Antibody Fv design against the RNA polymerase alpha chain C-terminal domain from Mucilaginibacter

Target sequence: MESAKNDILLIPIEKLKLSSGCIANMKDLEICSLQDFINKGWQRILEMEDFDYIKFNEVIRYLNSNGLVYLLEKKD

Starting Fv, numbered sequentially along each chain: VH: EVQLVESGGGLVQPGGSLRLSCAASGYSILYWAAHWVRQAPGKGLEWIGGIEAFLGHSIFSPKFKGRFTISADTSKNTAYLQMNSLRAEDTAVYYCARMGDDDGLEYWGQGTLVTVSS VL: DIQMTQSPSSLSASVGDRVTITCRASSSDSYLDVHWYQQKPGKAPKLLIYSTSSLQSGVPSRFSGSRSGTDFTLTISSLQPEDFATYYCQQDDGNITFGQGTKVEIK

Folding the sequences together gives this model.
Amino acid sequence: MESAKNDILLIPIEKLKLSSGCIANMKDLEICSLQDFINKGWQRILEMEDFDYIKFNEVIRYLNSNGLVYLLEKKD
Amino acid sequence: EVQLVESGGGLVQPGGSLRLSCAASGYSILYWAAHWVRQAPGKGLEWIGGIEAFLGHSIFSPKFKGRFTISADTSKNTAYLQMNSLRAEDTAVYYCARMGDDDGLEYWGQGTLVTVSS
Amino acid sequence: DIQMTQSPSSLSASVGDRVTITCRASSSDSYLDVHWYQQKPGKAPKLLIYSTSSLQSGVPSRFSGSRSGTDFTLTISSLQPEDFATYYCQQDDGNITFGQGTKVEIK
């Protein structure tokens, strides 16, 4: 279960079921996968010049529907 | 099923304050941003702002910064719009809304009327 | 901040007419998307079209959306009695902005 969920973290961001605007915004933030999103961390992302609240929330909803939002709460 | 219910509207004097509630059911507001949209009588839709409860982070239309604040209480599954220093032009129906799974504001409450009048 | 200029402000049409409503964005970003809503008096808005051209579940196929450059268009191919309403476009790049609305009235 967790291993299969972690495989989705490595899928290129443009291949996920996200809006084209969200994918473009993530690439502007130098985020090319959900793993990059998690590693960069939401605190850092909020401070970035290209931050878009609506597109950020789209990624949060995507993580939630895949059972992955718990990764945002980790501090490792 | 997803439902949103606004409450807290009513008649208020200019300069007064009012807190609106958006009670959500059928989902958790922790991961679904809540948006506030208002509509003055006979006028168009106007986005006020929204809140991502997971982050405790709100965003506002530039027009509404300063007098309005948005908060959420995840234990009650409820978002709030605090309105201060109310003016006659704030008279409107206030809606809360949520994005659908695919995009766009799919879910809306019935709205709550705020009337600012002497 | 992206502005959405909606036109016309109102129009009169008969049942069976083709109706076209346009929103012009102040941004030429190729990834910009627009959503369309229908609102009847005393009711909350209803999502019709999301992401420029995708039909929301339960919405009749006579509704369609498209984009050409900075112009986003809602089309009703054959107006029905229940389609007399006010229509709004909405963008969500950075924040949320609605067009000013188009009231479709009986001729």

All structures and binding effects here are computed, and none has been measured.

Trial 1. VH L55V edits a CDR-H2 leucine that rests on target Trp42 and Phe56. The variant is predicted to outperform the starting design and becomes the parent. Valine keeps both contacts and adds target Leu46, although VH Asp103 loses a salt bridge to target Arg61. A compact, branched side chain may fit this hydrophobic patch better.

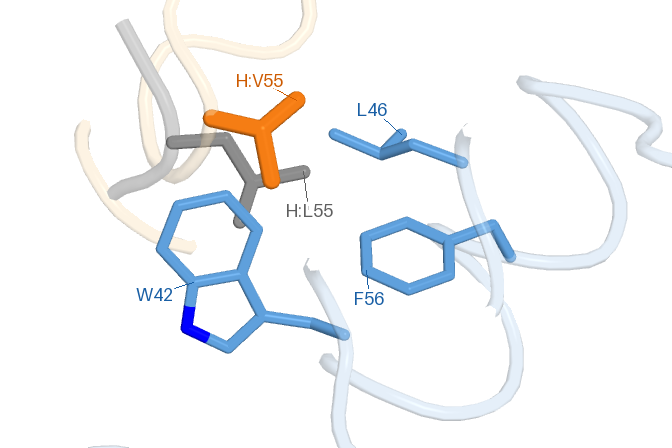
VH L55V beside target Trp42, Leu46 and Phe56, with the old side chain gray, the new one orange and the target's residues blue. Dashes in these pictures mark polar contacts in a single prediction; the text follows the consensus of the predictions, so the two can differ.

Trial 2. VL D92L replaces a CDR-L3 aspartate that touches target Ile54 and holds target Lys55 by a salt bridge and a backbone hydrogen bond. Predicted binding deteriorates sharply. Leucine keeps only the Ile54 contact, and several VH contacts rearrange. Losing both links to the lysine is the likely cost.

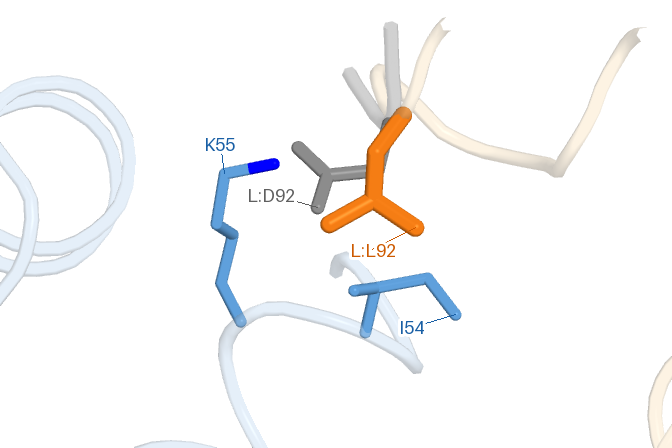
VL D92L beside target Ile54 and Lys55.

Trial 3. The edits are VH D102N + VL D33A + VL D93Y + VL I96T. In the parent, VH Asp102 pairs with target Lys17 and VL Asp33 hydrogen-bonds to target Ser20, while VL Asp93 lies near target Asp52 and VL Ile96 against target Ile54. The computed verdict is a badly impaired binder. VL Tyr93 reaches target Gly21, but VH Asn102 and VL Ala33 find no stable partner and VL Thr96 only grazes target Ile54. Together these losses probably outweigh the removal of a charge repulsion.

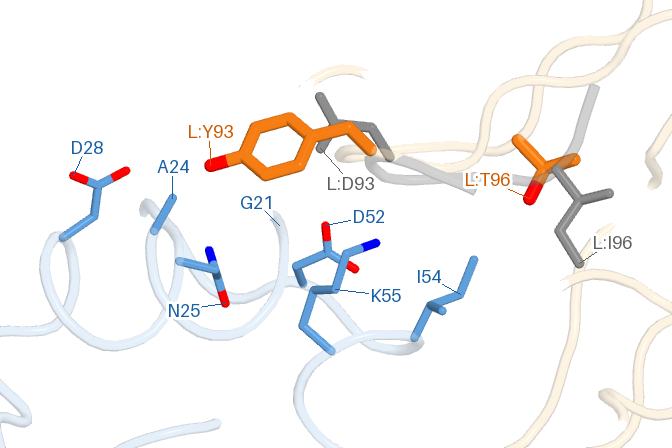
VL D93Y + VL I96T with target residues including Gly21, Asp52 and Ile54.

Trial 4. VL D92N swaps the acid paired with target Lys55 for its neutral amide. Set against the parent, the variant is a weaker binder in the model. Asparagine keeps the backbone hydrogen bond and the target Ile54 contact, and the salt bridge passes to VL Asp93, while VH Asp102 loses target Lys17. This suggests that the charge is best placed at VL 92 itself.

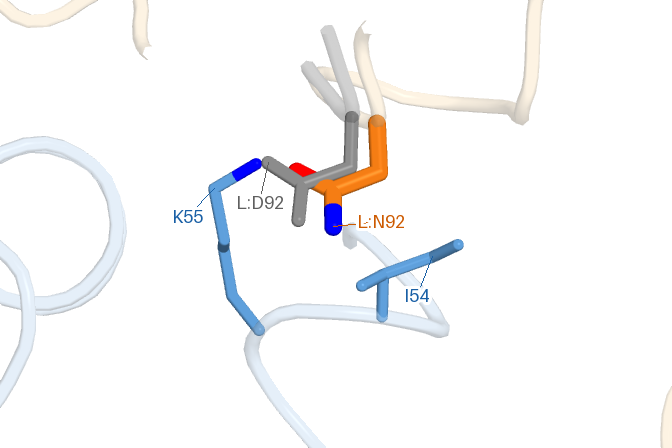
VL D92N beside target Ile54 and Lys55.

Trial 5. This trial combines VH Y31L + VH E52S + VH G100L + VL D92E. VH Tyr31, in CDR-H1, covers target Ile60, Asn64 and Val69 and hydrogen-bonds to target Glu73 and, through backbone, Asn57. VH Glu52 meets target Phe56 and Asn57, VH Gly100 skims target Arg61, and VL Asp92 holds target Lys55. Predicted binding falls far short of the parent's. The model cannot place the Fv reliably, so contacts offer no explanation.

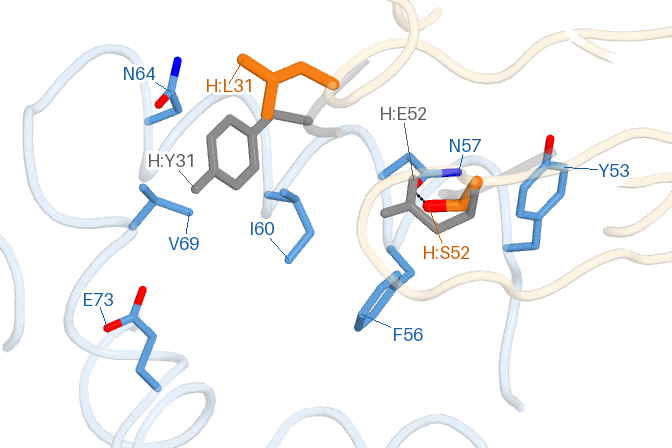
VH Y31L + VH E52S with target residues including Phe56, Asn57, Ile60 and Val69.

Trial 6. VH Y31N + VL Y31E + VL D33N + VL D92P alters both CDR1 loops and CDR-L3. VH Tyr31 covers the target Ile60 patch, VL Tyr31 lies on target Ser20, Gly21 and Ala24, and the two VL aspartates engage target Ser20 and Lys55. Binding is expected to deteriorate greatly. No dependable pose emerges, and the loss cannot be assigned to one edit.

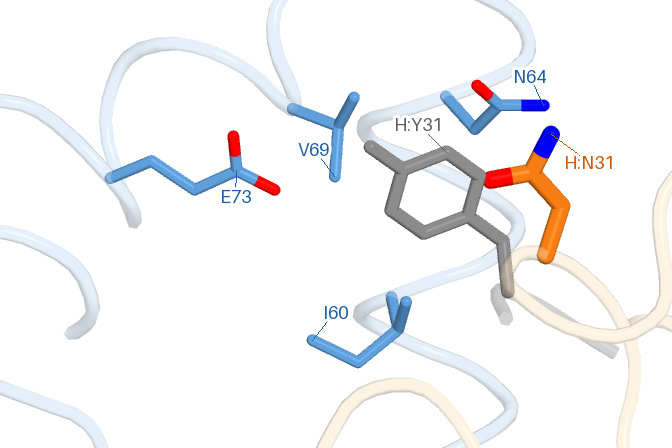
VH Y31N, laid onto the parent's pose, beside target Ile60, Asn64, Val69 and Glu73.

Trial 7. The edits are VH D103F + VL Y31W + VL D92I + VL D93Q. VH Asp103 and VL Asp93 sit near like charges, target Glu58 and Asp52 respectively. VL Tyr31 covers the helix around target Ala24, and VL Asp92 pairs with target Lys55. The predicted verdict is a much poorer binder. The pose is again uncertain, though losing VL Asp92 is a plausible contributor given trials 2 and 4.

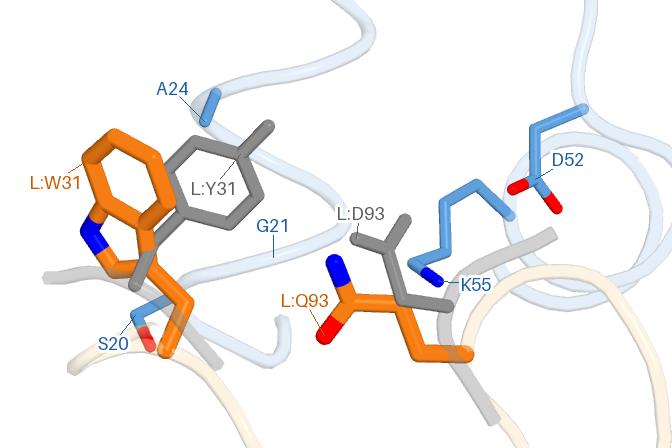
VL Y31W + VL D93Q with target Ser20, Gly21, Ala24, Asp52 and Lys55.

Trial 8. VH Y31G + VH V55F changes the tyrosine on target Ile60, Asn64 and Val69 and the valine on target Trp42, Leu46 and Phe56. The variant is modelled as a weaker binder than the parent. Glycine hardly meets the surface, while phenylalanine trades Leu46 for Ile60. CDR-H3 gains bonds to target Arg61, but hydrogen bonds to target Asn57 and Lys55 disappear. Removing the tyrosine ring probably contributes, although neither edit is tested alone.

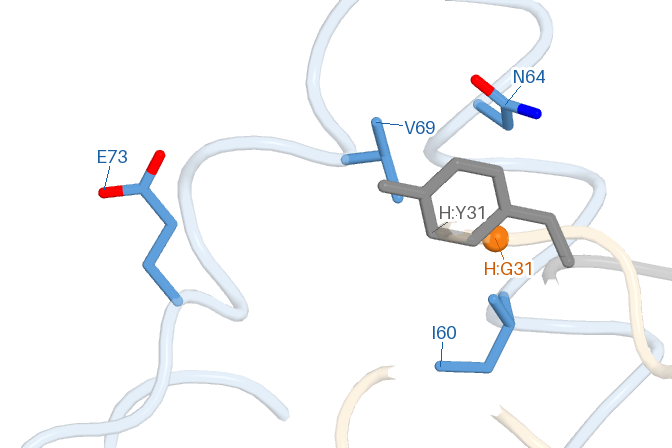
VH Y31G beside target Ile60, Asn64, Val69 and Glu73.

Trial 9. VL Y31W enlarges the ring lying on target Ser20, Gly21 and Ala24. Predicted binding parallels the parent's, and the edit is not kept. Tryptophan touches the same residues, so this surface of small side chains seems to accept extra bulk without rewarding it.

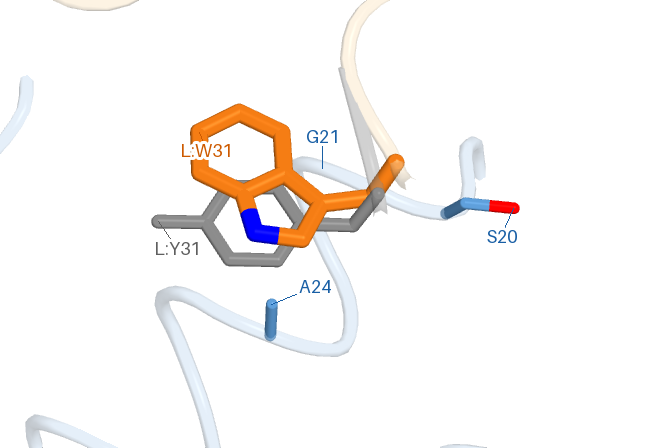
VL Y31W over target Ser20, Gly21 and Ala24.

Trial 10. VH M99A + VH D103N edits CDR-H3, where the methionine leans on target Arg61 and the aspartate sits close to target Glu58. Predicted binding improves, and both edits enter the parent. VH Ala99 largely lets go of the arginine, while VH Asn103 touches target Ile54 and hydrogen-bonds to both Glu58 and Arg61. VL Tyr31 also gains a hydrogen bond to target Asp28. An amide can donate to the acid and accept from the base, which probably relieves a repulsion, though the alanine may share the credit.

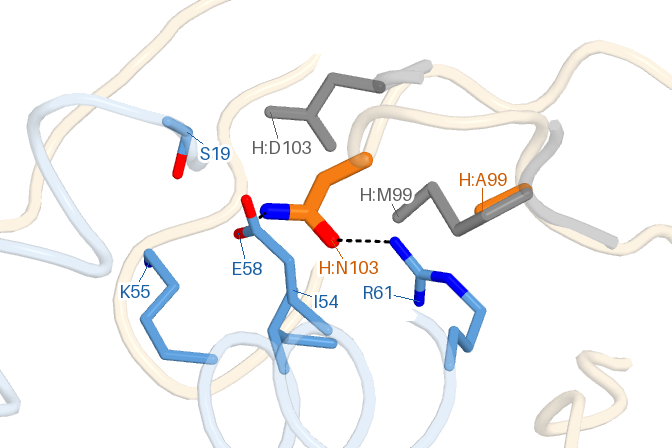
VH D103N + VH M99A with target residues including Ile54, Glu58 and Arg61.

Trial 11. The edits are VH Y31S + VH D102N + VL S30F + VL Y31F. VH Tyr31 covers the target Ile60 patch, and VH Asp102 has a backbone hydrogen bond to target Arg61. VL Ser30 skims the helix at target Ala24, where VL Tyr31 packs and bonds to target Asp28 and Lys55. The computed verdict is a severely impaired binder. VH Ser31 makes only a hydrogen bond to target Asn64, VH Asn102 and VL Phe31 lose their hydrogen bonds, and VL Phe30 finds no lasting contact. As in trial 8, uncovering the Ile60 patch may be part of the cost.

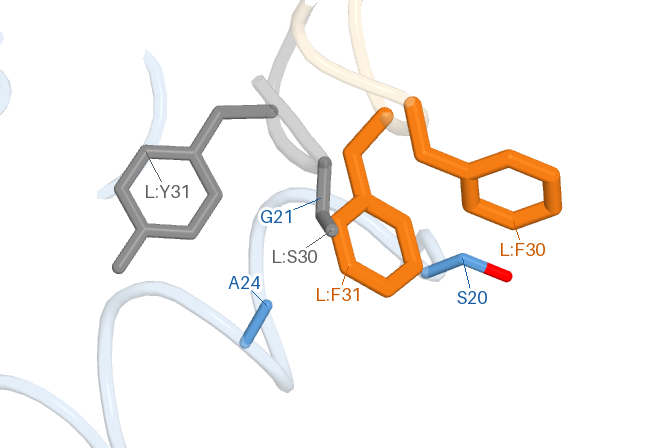
VL Y31F + VL S30F, with the parent laid onto the new pose, near target Ser20, Gly21 and Ala24.

Trial 12. This trial combines VH A33I + VH G100N + VH D102Y + VL D93S. VH Ala33 contacts target Asn57, VH Gly100 grazes target Arg61, VH Asp102 bonds to that arginine through backbone, and VL Asp93 lies near target Asp52. The variant is predicted to bind more strongly than the parent and replaces it. VH Ile33 spans target Tyr53, Ile54 and Asn57, and VH Tyr102 lies on target Lys17, Leu18 and Ser19. VH Asn100 and Asp101 form backbone hydrogen bonds with target Arg61, while VL Ser93 removes a like-charge pairing. Broader packing and less repulsion probably combine.

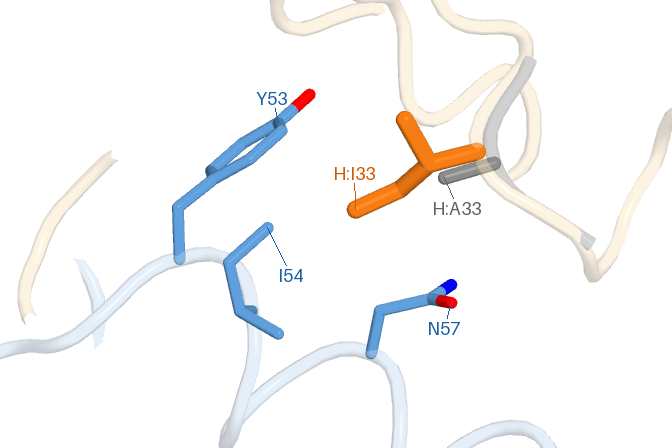
VH A33I beside target Tyr53, Ile54 and Asn57.

Trial 13. The edits are VH F54E + VH V55P + VH Y102R + VL Y31R. VH Phe54 lies on target Ile60, Val69, Leu72 and Glu73, and VH Val55 on target Trp42 and Phe56. VH Tyr102 covers the target Lys17 loop, and VL Tyr31 bonds to target Asp28. The variant underperforms the parent in the prediction. VL Arg31 gains a salt bridge to target Asp52, but VH Glu54 loses steady contact, VH Pro55 keeps only Trp42, and VH Arg102 no longer touches Lys17. The lost packing likely outweighs the new charge pair.

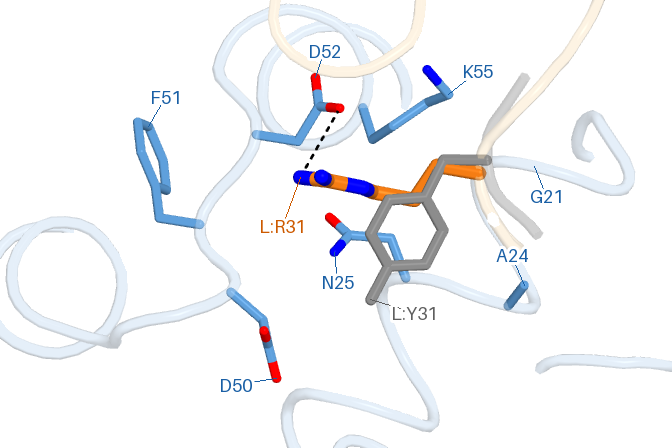
VL Y31R with target residues including Asn25, Asp52 and Lys55.

Trial 14. VH V55I adds a carbon to the valine on target Trp42 and Phe56. Predicted binding stays about the same, so valine remains. Isoleucine restores the target Leu46 contact lost in trial 12, which suggests that this contact alone counts for little and that either beta-branched residue fits.

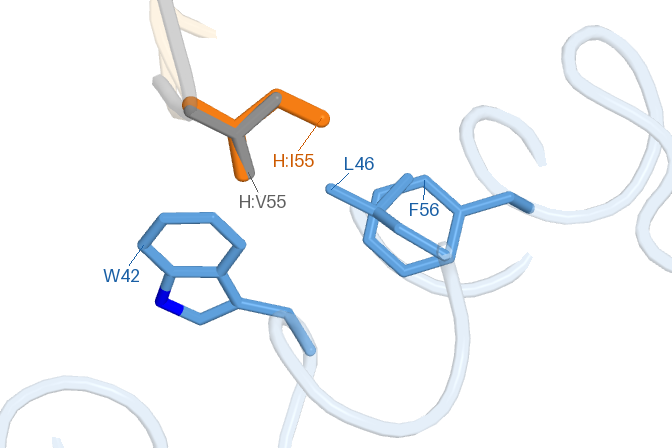
VH V55I beside target Trp42, Leu46 and Phe56.

Trial 15. The edits are VH F54K + VH N100D + VH N103Y + VL D92F. The phenylalanine covers the patch around target Val69, both asparagines bond to target Arg61, VH Asn103 also bonds to target Glu58, and the aspartate holds target Lys55. The predicted verdict is a far weaker binder. Several likely anchors change together, and without a trustworthy pose their effects cannot be separated.

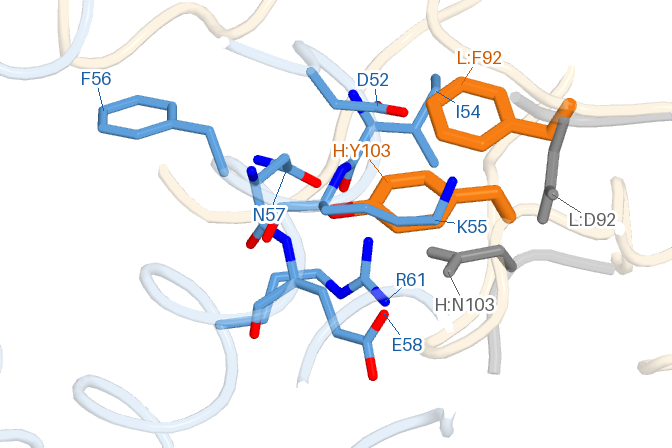
VH N103Y + VL D92F, laid onto the parent's pose, with target residues including Lys55, Glu58 and Arg61.

Trial 16. VL S30M + VL Y31Q changes a serine that skims target Ser20, Gly21 and Ala24, and a tyrosine that touches target Ala24 and Asn25 and bonds to Asp28 and Lys55. Set against the parent, the variant is an equivalent binder in the model and is not kept. Methionine makes no stable contact, and glutamine touches only Ser20 and Ala24. The tyrosine's ring and hydrogen bonds appear dispensable here.

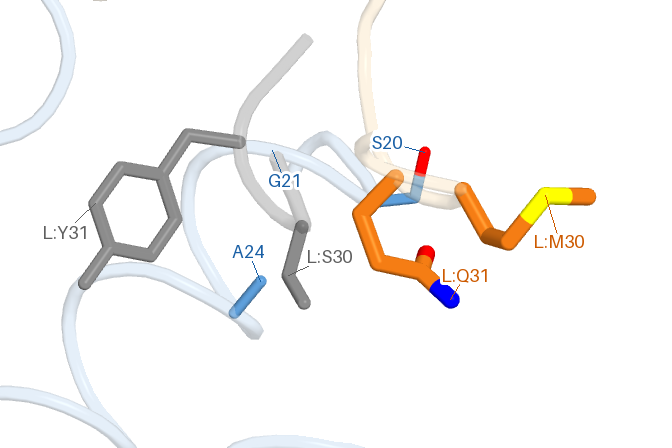
VL Y31Q + VL S30M, with the parent laid onto the new pose, near target Ser20, Gly21 and Ala24.

Trial 17. The edits are VH G50P + VH F54Y + VH Y102T + VH N103S. In that order, the old residues brush target Tyr53, cover the target Ile60 patch, lie on the target Lys17 loop, and link target Glu58 with Arg61. The variant is predicted to fall far below the parent. VH Pro50 rests on Tyr53, but VH Tyr54 loses Ile60, VH Thr102 shifts to Glu58, and VH Ser103 makes neither hydrogen bond. VH Tyr31 and Ile33 also lose contacts, so the damage probably extends across the VH loops.

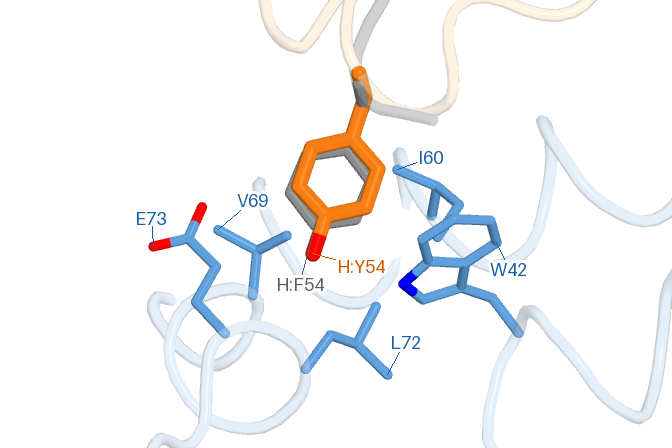
VH F54Y with target Trp42, Ile60, Val69, Leu72 and Glu73.

The best design comes from trial 12 and carries VH A33I + L55V + M99A + G100N + D102Y + D103N and VL D93S. It has a confidently modelled interface and is predicted to bind far better than the starting design.

Final sequence: VH: EVQLVESGGGLVQPGGSLRLSCAASGYSILYWIAHWVRQAPGKGLEWIGGIEAFVGHSIFSPKFKGRFTISADTSKNTAYLQMNSLRAEDTAVYYCARANDYNGLEYWGQGTLVTVSS VL: DIQMTQSPSSLSASVGDRVTITCRASSSDSYLDVHWYQQKPGKAPKLLIYSTSSLQSGVPSRFSGSRSGTDFTLTISSLQPEDFATYYCQQDSGNITFGQGTKVEIK

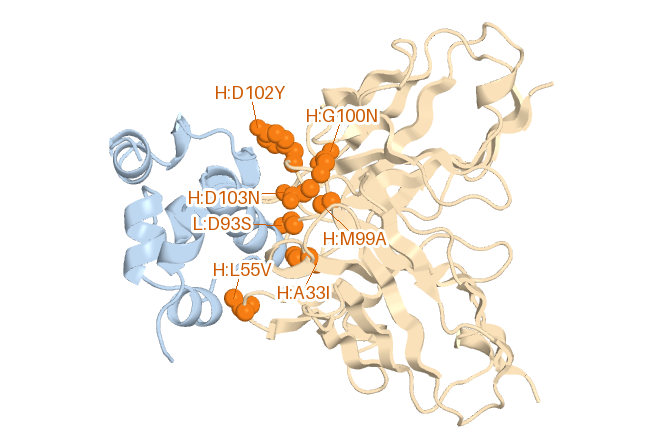
The final complex, with the target pale blue, the binder pale orange and the side chains that differ from the start as orange spheres.

The predictions favor hydrophobic cover on the target's helices: aromatic rings at VH 31 and VH 54 over target Ile60 and Val69, valine or isoleucine at VH 55 on target Trp42 and Phe56, and isoleucines at VH 33 and VL 96 around target Ile54. They also favor aspartate at VL 92 for target Lys55, asparagine at VH 103 between target Glu58 and Arg61, and tyrosine at VH 102 on the target Lys17 loop. Of these, only VH 55 and VL 92 are tested by single edits. VL 30 and VL 31 appear more tolerant of change. The predictions argue against neutralizing VL Asp92 and, less directly, against shrinking VH Tyr31, putting a charge at VH 54, or leaving acids at VH 103 and VL 93 beside target Glu58 and Asp52.